# Fitting a nanobody to a patch of grease and charge

A surface that mixes greasy and charged side chains poses an awkward problem: a binder has to cover the hydrophobic groups without stripping water from charges it cannot pair. This site on a putative pre-16S rRNA nuclease from Alphaproteobacteria is such a surface, with leucine, methionine and tryptophan lying among aspartates and arginines.

Target sequence: MPICKLNHIKDAISGGQRLLGLDIGKKTIGLALSDKSLAIASPIKILWRSKFTPDIHSIFELVDQEEVGAMVLGWPANMDGSVGPRCDSVRDFAHAMMRIRDIPVVFQDERLSTQAVESAMVEADMTRAKRAQRRDALAAVWILQSALDRLHDDQITPSLPNR

Starting nanobody: QVQLQESGGGLVQAGGSLRLSCAASGNTSNIDPMGWYRQAPGKERELVAGILKSGLAIYADSVKGRFTISRDNAKNTVYLQMNSLKPEDTAVYYCAVLVGGRYYAEDSTVYWGQGTQVTVSS

Backbone model:
Amino acid sequence: MPICKLNHIKDAISGGQRLLGLDIGKKTIGLALSDKSLAIASPIKILWRSKFTPDIHSIFELVDQEEVGAMVLGWPANMDGSVGPRCDSVRDFAHAMMRIRDIPVVFQDERLSTQAVESAMVEADMTRAKRAQRRDALAAVWILQSALDRLHDDQITPSLPNR
Amino acid sequence: QVQLQESGGGLVQAGGSLRLSCAASGNTSNIDPMGWYRQAPGKERELVAGILKSGLAIYADSVKGRFTISRDNAKNTVYLQMNSLKPEDTAVYYCAVLVGGRYYAEDSTVYWGQGTQVTVSS
């Protein structure tokens, strides 16, 4: 399956399916999950990379468990719009993943994001360890939330989380 | 196709405050995110703060607790409230917005303002 257009992602999934956001880094993959109404992204975890095939199977287990219909991968273009080795690496990852399992993939531009994102995680009952784990996935939340906002651009109620 | 008009910069004493504004005009559909960058002399441009249409905001560590980003989606305008200013905040501040591509991420475009000088004297 080719890389999907963002405006077609709702056509590519079944109603009630979620989106999974991926921040693909050198040593880690940050994971975020949408709600079923495709409005709000929440952090899940950081996957520490080992080998491609075991890592991908771990991701596919989550896809099945959470009824994920499509993946949103961060697109790390340079600020001037040029593409470099980071974008090539993400594209290669996406194609390798799709050869194993044919799942819709969309790239989401991640420019204007920050490397140290903390403001989205305000939960009173989280333990220190859980807060740290979810904080590490905040880049994936930014990526996925940006895509969710664009899906509902003409129809979006300006609120976060899903209100 | 998008024009950005910044305002609010200037000279201020350490400990003071400034409020920057940036209004987007032209073909303003699909603007998200909006943000502020700064560049001091001899340094690389760095992100100060960014905000999604949904209100999710992010900040550089150096400005957390002192700066607040907000946006008015109806006016396509982003604001940066800068409090407790320090001499190291002196820089040209640039508004930036991302206009999402219709089909693919590679079709997205970042637009920049002309920059507004902020100078914090000790």

All structures and outcomes here are computed, and none is an experimental measurement. Residues are numbered sequentially along each chain, not by an antibody scheme. Each design mutates the parent sequence, meaning the best one so far, and is compared with it.

## Design 1: G50W/I58Y/T109E

Q: Suppose G50W/I58Y/T109E were present. Would the nanobody be a poorer binder?

A: Yes, it is predicted to be far poorer. In the parent's CDR2, Ile58 rests against target Ser113, Thr114 and Trp142, while Gly50 grazes target Leu112 and Trp142. Thr109 in CDR3 only brushes target Arg111. The mutant cannot be placed reliably, so crowding by two new aromatic rings is only a guess.

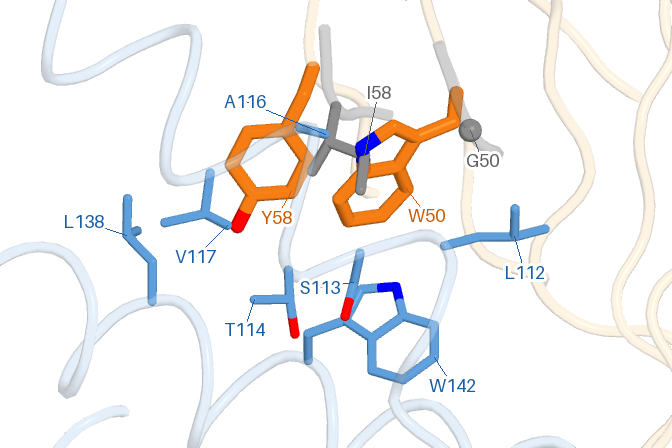
I58Y and G50W near target Leu112, Thr114 and Trp142, with old side chains gray, new ones orange and target residues blue. Each close-up shows one of several predicted models, with close polar atoms joined by dashes; the text counts only contacts that most of the models share.

## Design 2: G35S/Y59F/L98F

Q: Does binding survive G35S/Y59F/L98F intact?

A: No, predicted binding weakens sharply. The parent's CDR3 Leu98 lies against target Asp109 and Arg111, while its Gly35 and Tyr59 skim target Leu112 and Thr114, respectively. Two positions gain bulk and one loses a hydroxyl, but no trustworthy complex emerges to show which matters.

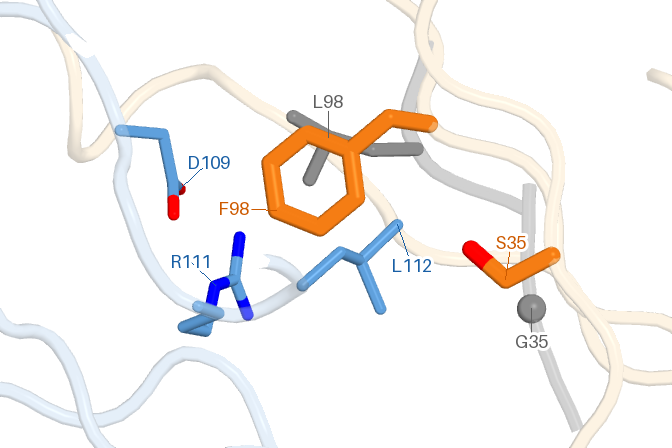
L98F and G35S beside target Asp109, Arg111 and Leu112.

## Design 3: G35S/L56R/I58K

Q: What happens to affinity when G35S/L56R/I58K is introduced?

A: Computed affinity falls steeply. Binder Leu56 and Ile58 both cover target Trp142 in the parent. Two positive charges may be costly to bury there, but the new geometry is uncertain and G35S could also be responsible.

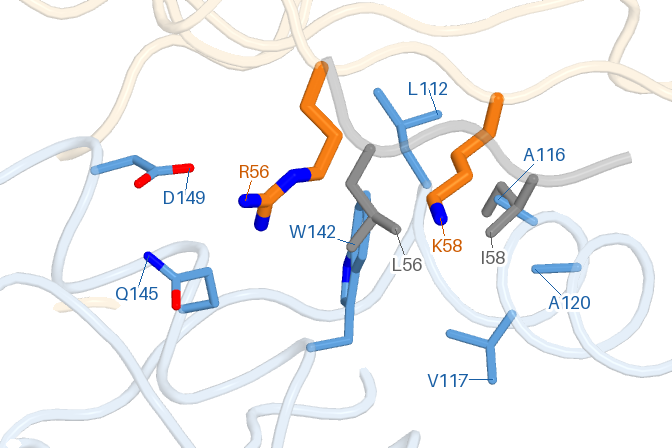
L56R and I58K with target Val117, Trp142 and Gln145.

## Design 4: Y103M

Q: Is complex formation favored or disfavored by Y103M?

A: Disfavored, according to the prediction. Tyr103 in CDR3 leans on target Lys5, whereas the methionine variant has no dependable placement. A flat ring may support the lysine's hydrocarbon stem better than a flexible chain does.

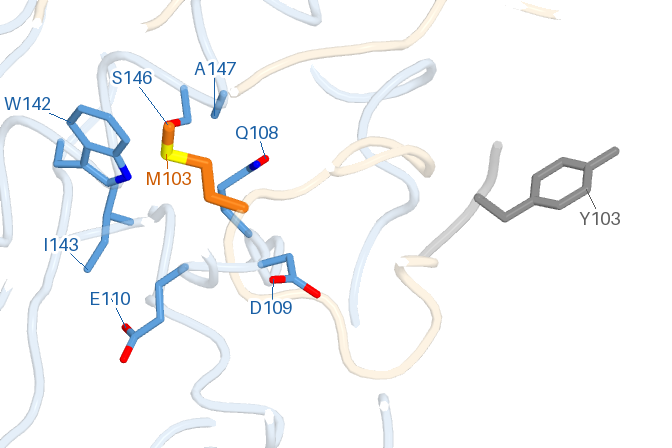
Y103M, overlaid on the parent's pose, with target Gln108, Asp109 and Trp142.

## Design 5: I51P/Y103N/V110I

Q: Would a nanobody carrying I51P/Y103N/V110I bind more poorly?

A: Yes, much more poorly in the model. The parent's Val110 meets target Met79, Arg111 and Leu112, while its Ile51 hardly reaches target Trp142. The new contacts are unresolved. Losing the binder's Tyr103 ring may hurt again, and proline could disturb the strand leading into CDR2.

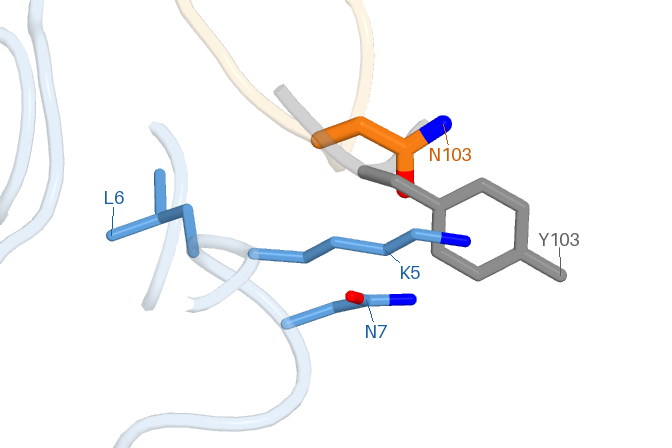
Y103N alongside target Lys5, Leu6 and Asn7.

## Design 6: I51T/L56G/Y59E

Q: Does binding come through I51T/L56G/Y59E unharmed?

A: No, it is expected to weaken greatly. Binder Ile51 and Tyr59 make only glancing contacts, but glycine deletes the Leu56 side chain that sits on target Trp142 and Gln145. Lost hydrophobic cover is a plausible cause, though there is no reliable structure to check.

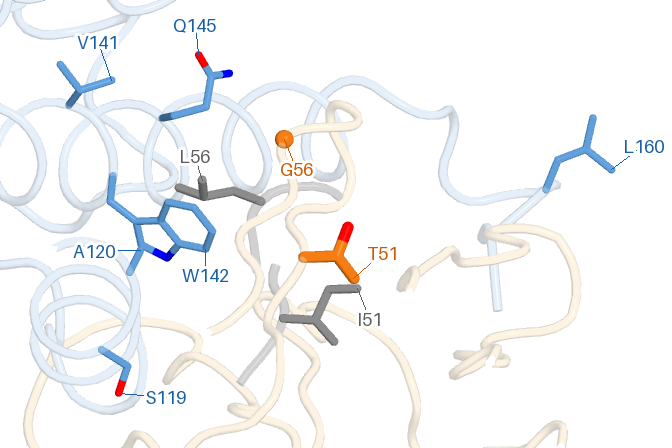
L56G and I51T with target Val141, Trp142 and Gln145.

## Design 7: L98Q

Q: How does affinity respond to L98Q?

A: Predicted affinity falls. Binder Leu98 contacts target Asp109 and Arg111, so a polar replacement looks reasonable, yet the glutamine variant finds no convincing binding position. Leucine's shape and hydrophobicity may count for more than its charged neighbors suggest.

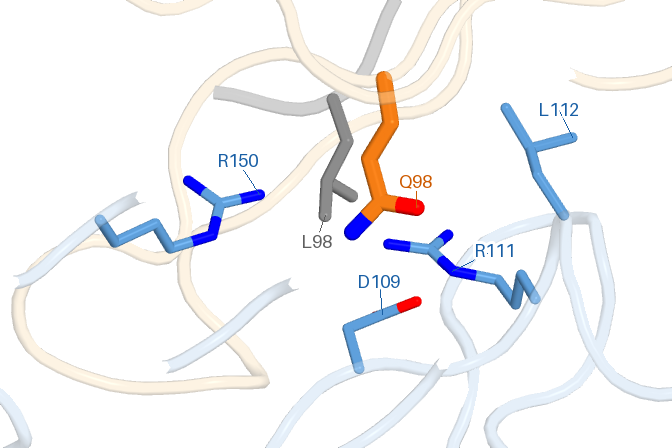
L98Q among target Asp109, Arg111, Leu112 and Arg150.

## Design 8: P33S

Q: Does P33S favor or disfavor the complex?

A: It favors the modelled complex, and this design becomes the parent sequence. Like proline, serine at this CDR1 position touches target Leu112 and Trp142. The new contact is next door, where binder Asp32 settles against target Arg150. Removing proline's backbone constraint may let those opposite charges approach.

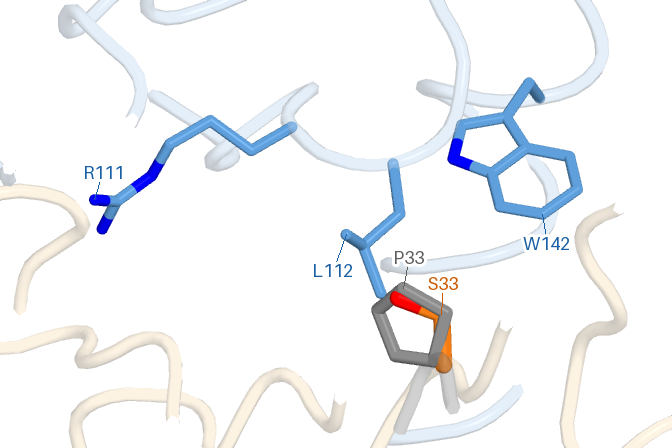
P33S next to target Arg111, Leu112 and Trp142.

## Design 9: I58G/A105P/S108N

Q: Suppose I58G/A105P/S108N were added. Would binding be poorer?

A: No, it is predicted to be far better, and all three mutations join P33S in the parent sequence. In CDR3, Pro105 keeps alanine's contacts with target Trp75, Phe107 and Gln108 and adds Asp109. Binder Asn108 hydrogen-bonds to that aspartate, replacing serine's backbone bond to target Arg111.

Binder Gly58 gives up isoleucine's packing on target Ser113, Val117 and Trp142. Meanwhile target Thr114 gains a backbone hydrogen bond from binder Tyr59 and contact with framework Leu47, although binder Ser54 and Leu98 lose some packing. Glycine may allow a closer approach while proline steadies CDR3, but no single mutation can take the credit.

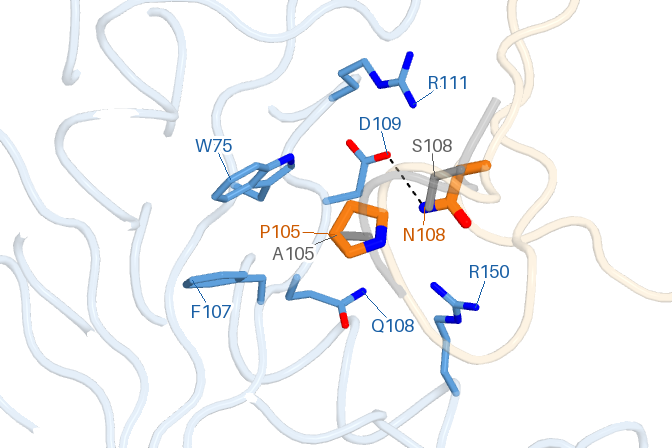
A105P and S108N with target Trp75, Phe107, Asp109 and Arg111.

## Design 10: I51P/L98V/G100P

Q: Does binding stay intact with I51P/L98V/G100P?

A: No, computed binding is much weaker. Valine shortens binder Leu98, which rests on target Asp109, and prolines replace residues that scarcely reach target Trp142 and Arg150. Backbone strain or lost packing could explain this, but the mutant's placement is too uncertain to tell.

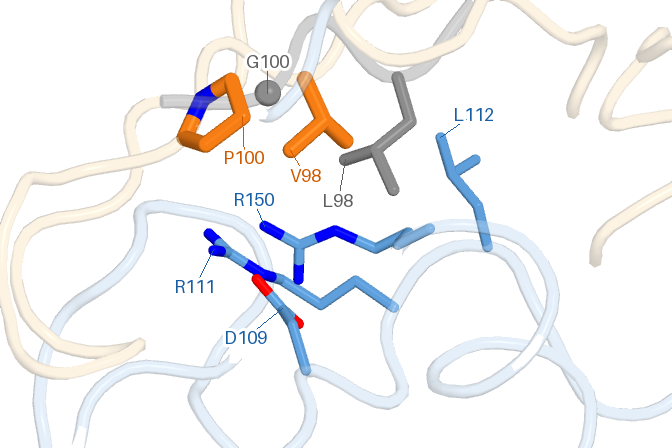
L98V and G100P near target Asp109, Leu112 and Arg150.

## Design 11: Y103L/Y104F/N108G

Q: What does Y103L/Y104F/N108G do to affinity?

A: Modelled affinity drops. The parent's Tyr103 contacts target Lys5 and Asn7 and pairs backbones with target Leu6. Leucine keeps Lys5 and reaches target Leu160 but loses the other two, while binder Phe104 largely lets go of Lys5. Binder Gly108 trades the hydrogen bond to target Asp109 for a backbone bond to Arg111. Packing gained elsewhere apparently cannot offset a looser CDR3.

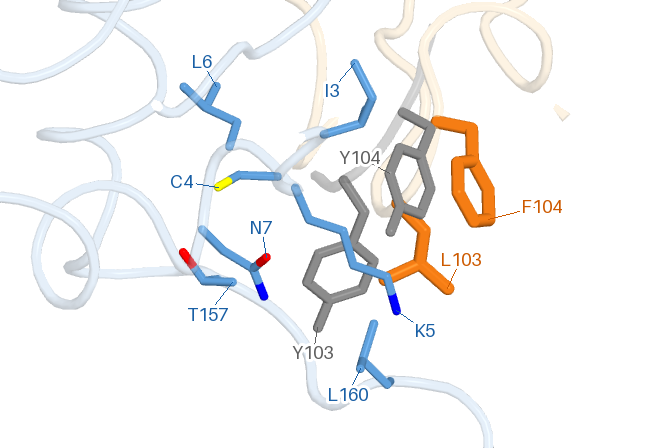
Y103L and Y104F beside target Lys5, Leu6, Asn7 and Leu160.

## Design 12: S54A

Q: Is association helped or hindered by S54A?

A: Neither; the prediction is about the same, and the parent keeps its serine. This CDR2 residue hydrogen-bonds to target Asp149 through both backbone and side chain, and alanine retains only the backbone bond. The hydroxyl may gain little by exchanging water for aspartate.

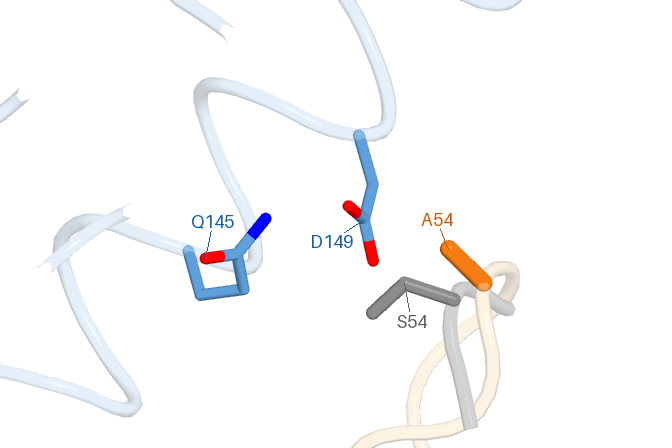
S54A with target Gln145 and Asp149.

## Design 13: G50S/G58P/G100D

Q: If G50S/G58P/G100D were present, would this be a poorer binder?

A: Yes, a far poorer one by prediction. Each new residue gains contacts: Ser50 hydrogen-bonds to the backbone of target Leu112, Pro58 presses on target Thr114 and Trp142, and Asp100 forms a salt bridge with target Arg150. However, binder Asp32 loses its own bridge to that arginine, and framework Leu47 loses target Leu112 and Ser113. The new interactions seem to displace better ones.

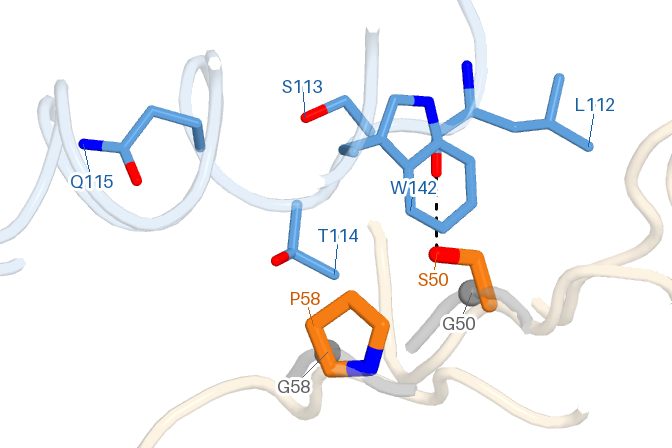
G50S and G58P near target Leu112, Ser113, Thr114 and Trp142.

## Design 14: R102I

Q: Does binding survive R102I?

A: Yes, predicted binding is essentially unchanged, and the parent sequence stays as it is. Both side chains at this CDR3 position only skirt the target near Asn7 and Arg150, which probably explains the tolerance. Binder Tyr103 loses contact with target Asn7 at little apparent cost.

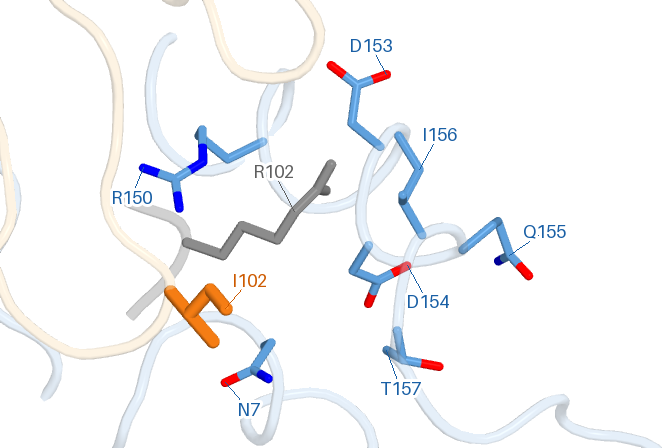
R102I with target Asn7, Arg150 and Asp154.

## Design 15: G35S

Q: What happens to affinity when G35S is introduced alone?

A: Computed affinity falls a long way. Where glycine only grazes target Leu112, serine hydrogen-bonds to its backbone. Yet binder Ser33 and Leu47 lose that leucine, and framework Tyr37 loses target Met79. Despite some gains, including binder Ala96 against target Leu112, even a small side chain appears to upset the fit. This may also contribute to designs 2 and 3.

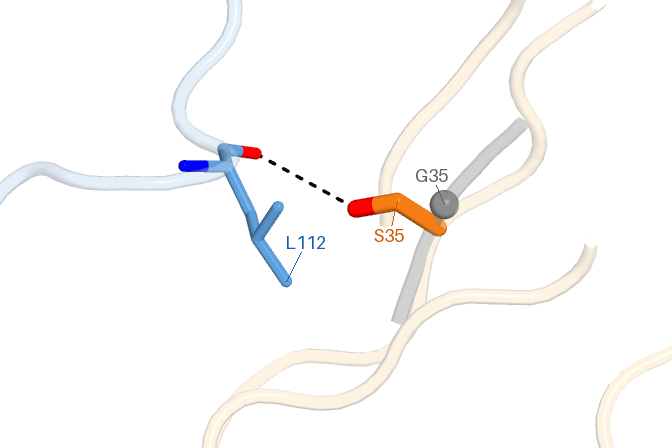
G35S beside target Leu112.

## What this target wants from a binder

The best sequence is design 9, which carries P33S/I58G/A105P/S108N. It is predicted to bind far better than the starting nanobody, with a confidently modelled interface.

Final nanobody: QVQLQESGGGLVQAGGSLRLSCAASGNTSNIDSMGWYRQAPGKERELVAGILKSGLAGYADSVKGRFTISRDNAKNTVYLQMNSLKPEDTAVYYCAVLVGGRYYPEDNTVYWGQGTQVTVSS

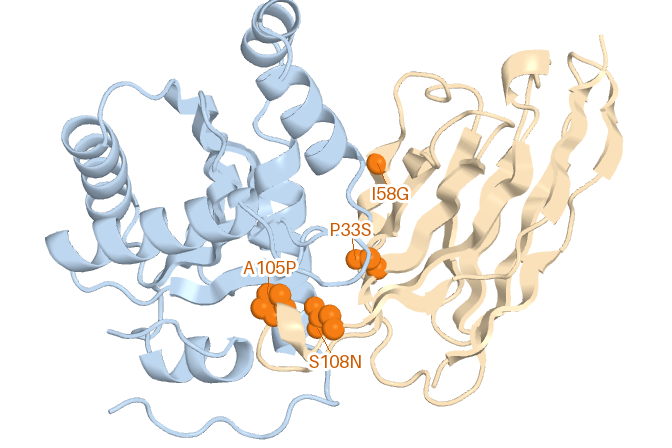
The whole final complex, with the target pale blue, the binder pale orange and side chains that differ from the start as orange spheres.

The predictions favor hydrophobic cover for the target's greasy residues. Binder Tyr37, Leu47, Val110 and Trp112 cover the patch formed by target Met79 and Leu112, while binder Leu52 and Leu56 lie on target Trp142. Polar partners complete the interface: binder Asp32 pairs with target Arg150, binder Lys53 with target Asp153, and the backbone of binder Ser54 with target Asp149.

Within the binder, single mutations support serine over proline at 33, leucine over glutamine at 98 and tyrosine over methionine at 103. Gly58, Pro105 and Asn108 are favored as a set, while the Ser54 hydroxyl and the Arg102 charge look dispensable.

The predictions favor keeping glycine at binder position 35 and, less certainly, at 50. They also disfavor the combinations that put proline at 51 or positive charges at 56 and 58. Above all, they argue against adding a hydrogen bond or salt bridge at the expense of the packing around target Leu112.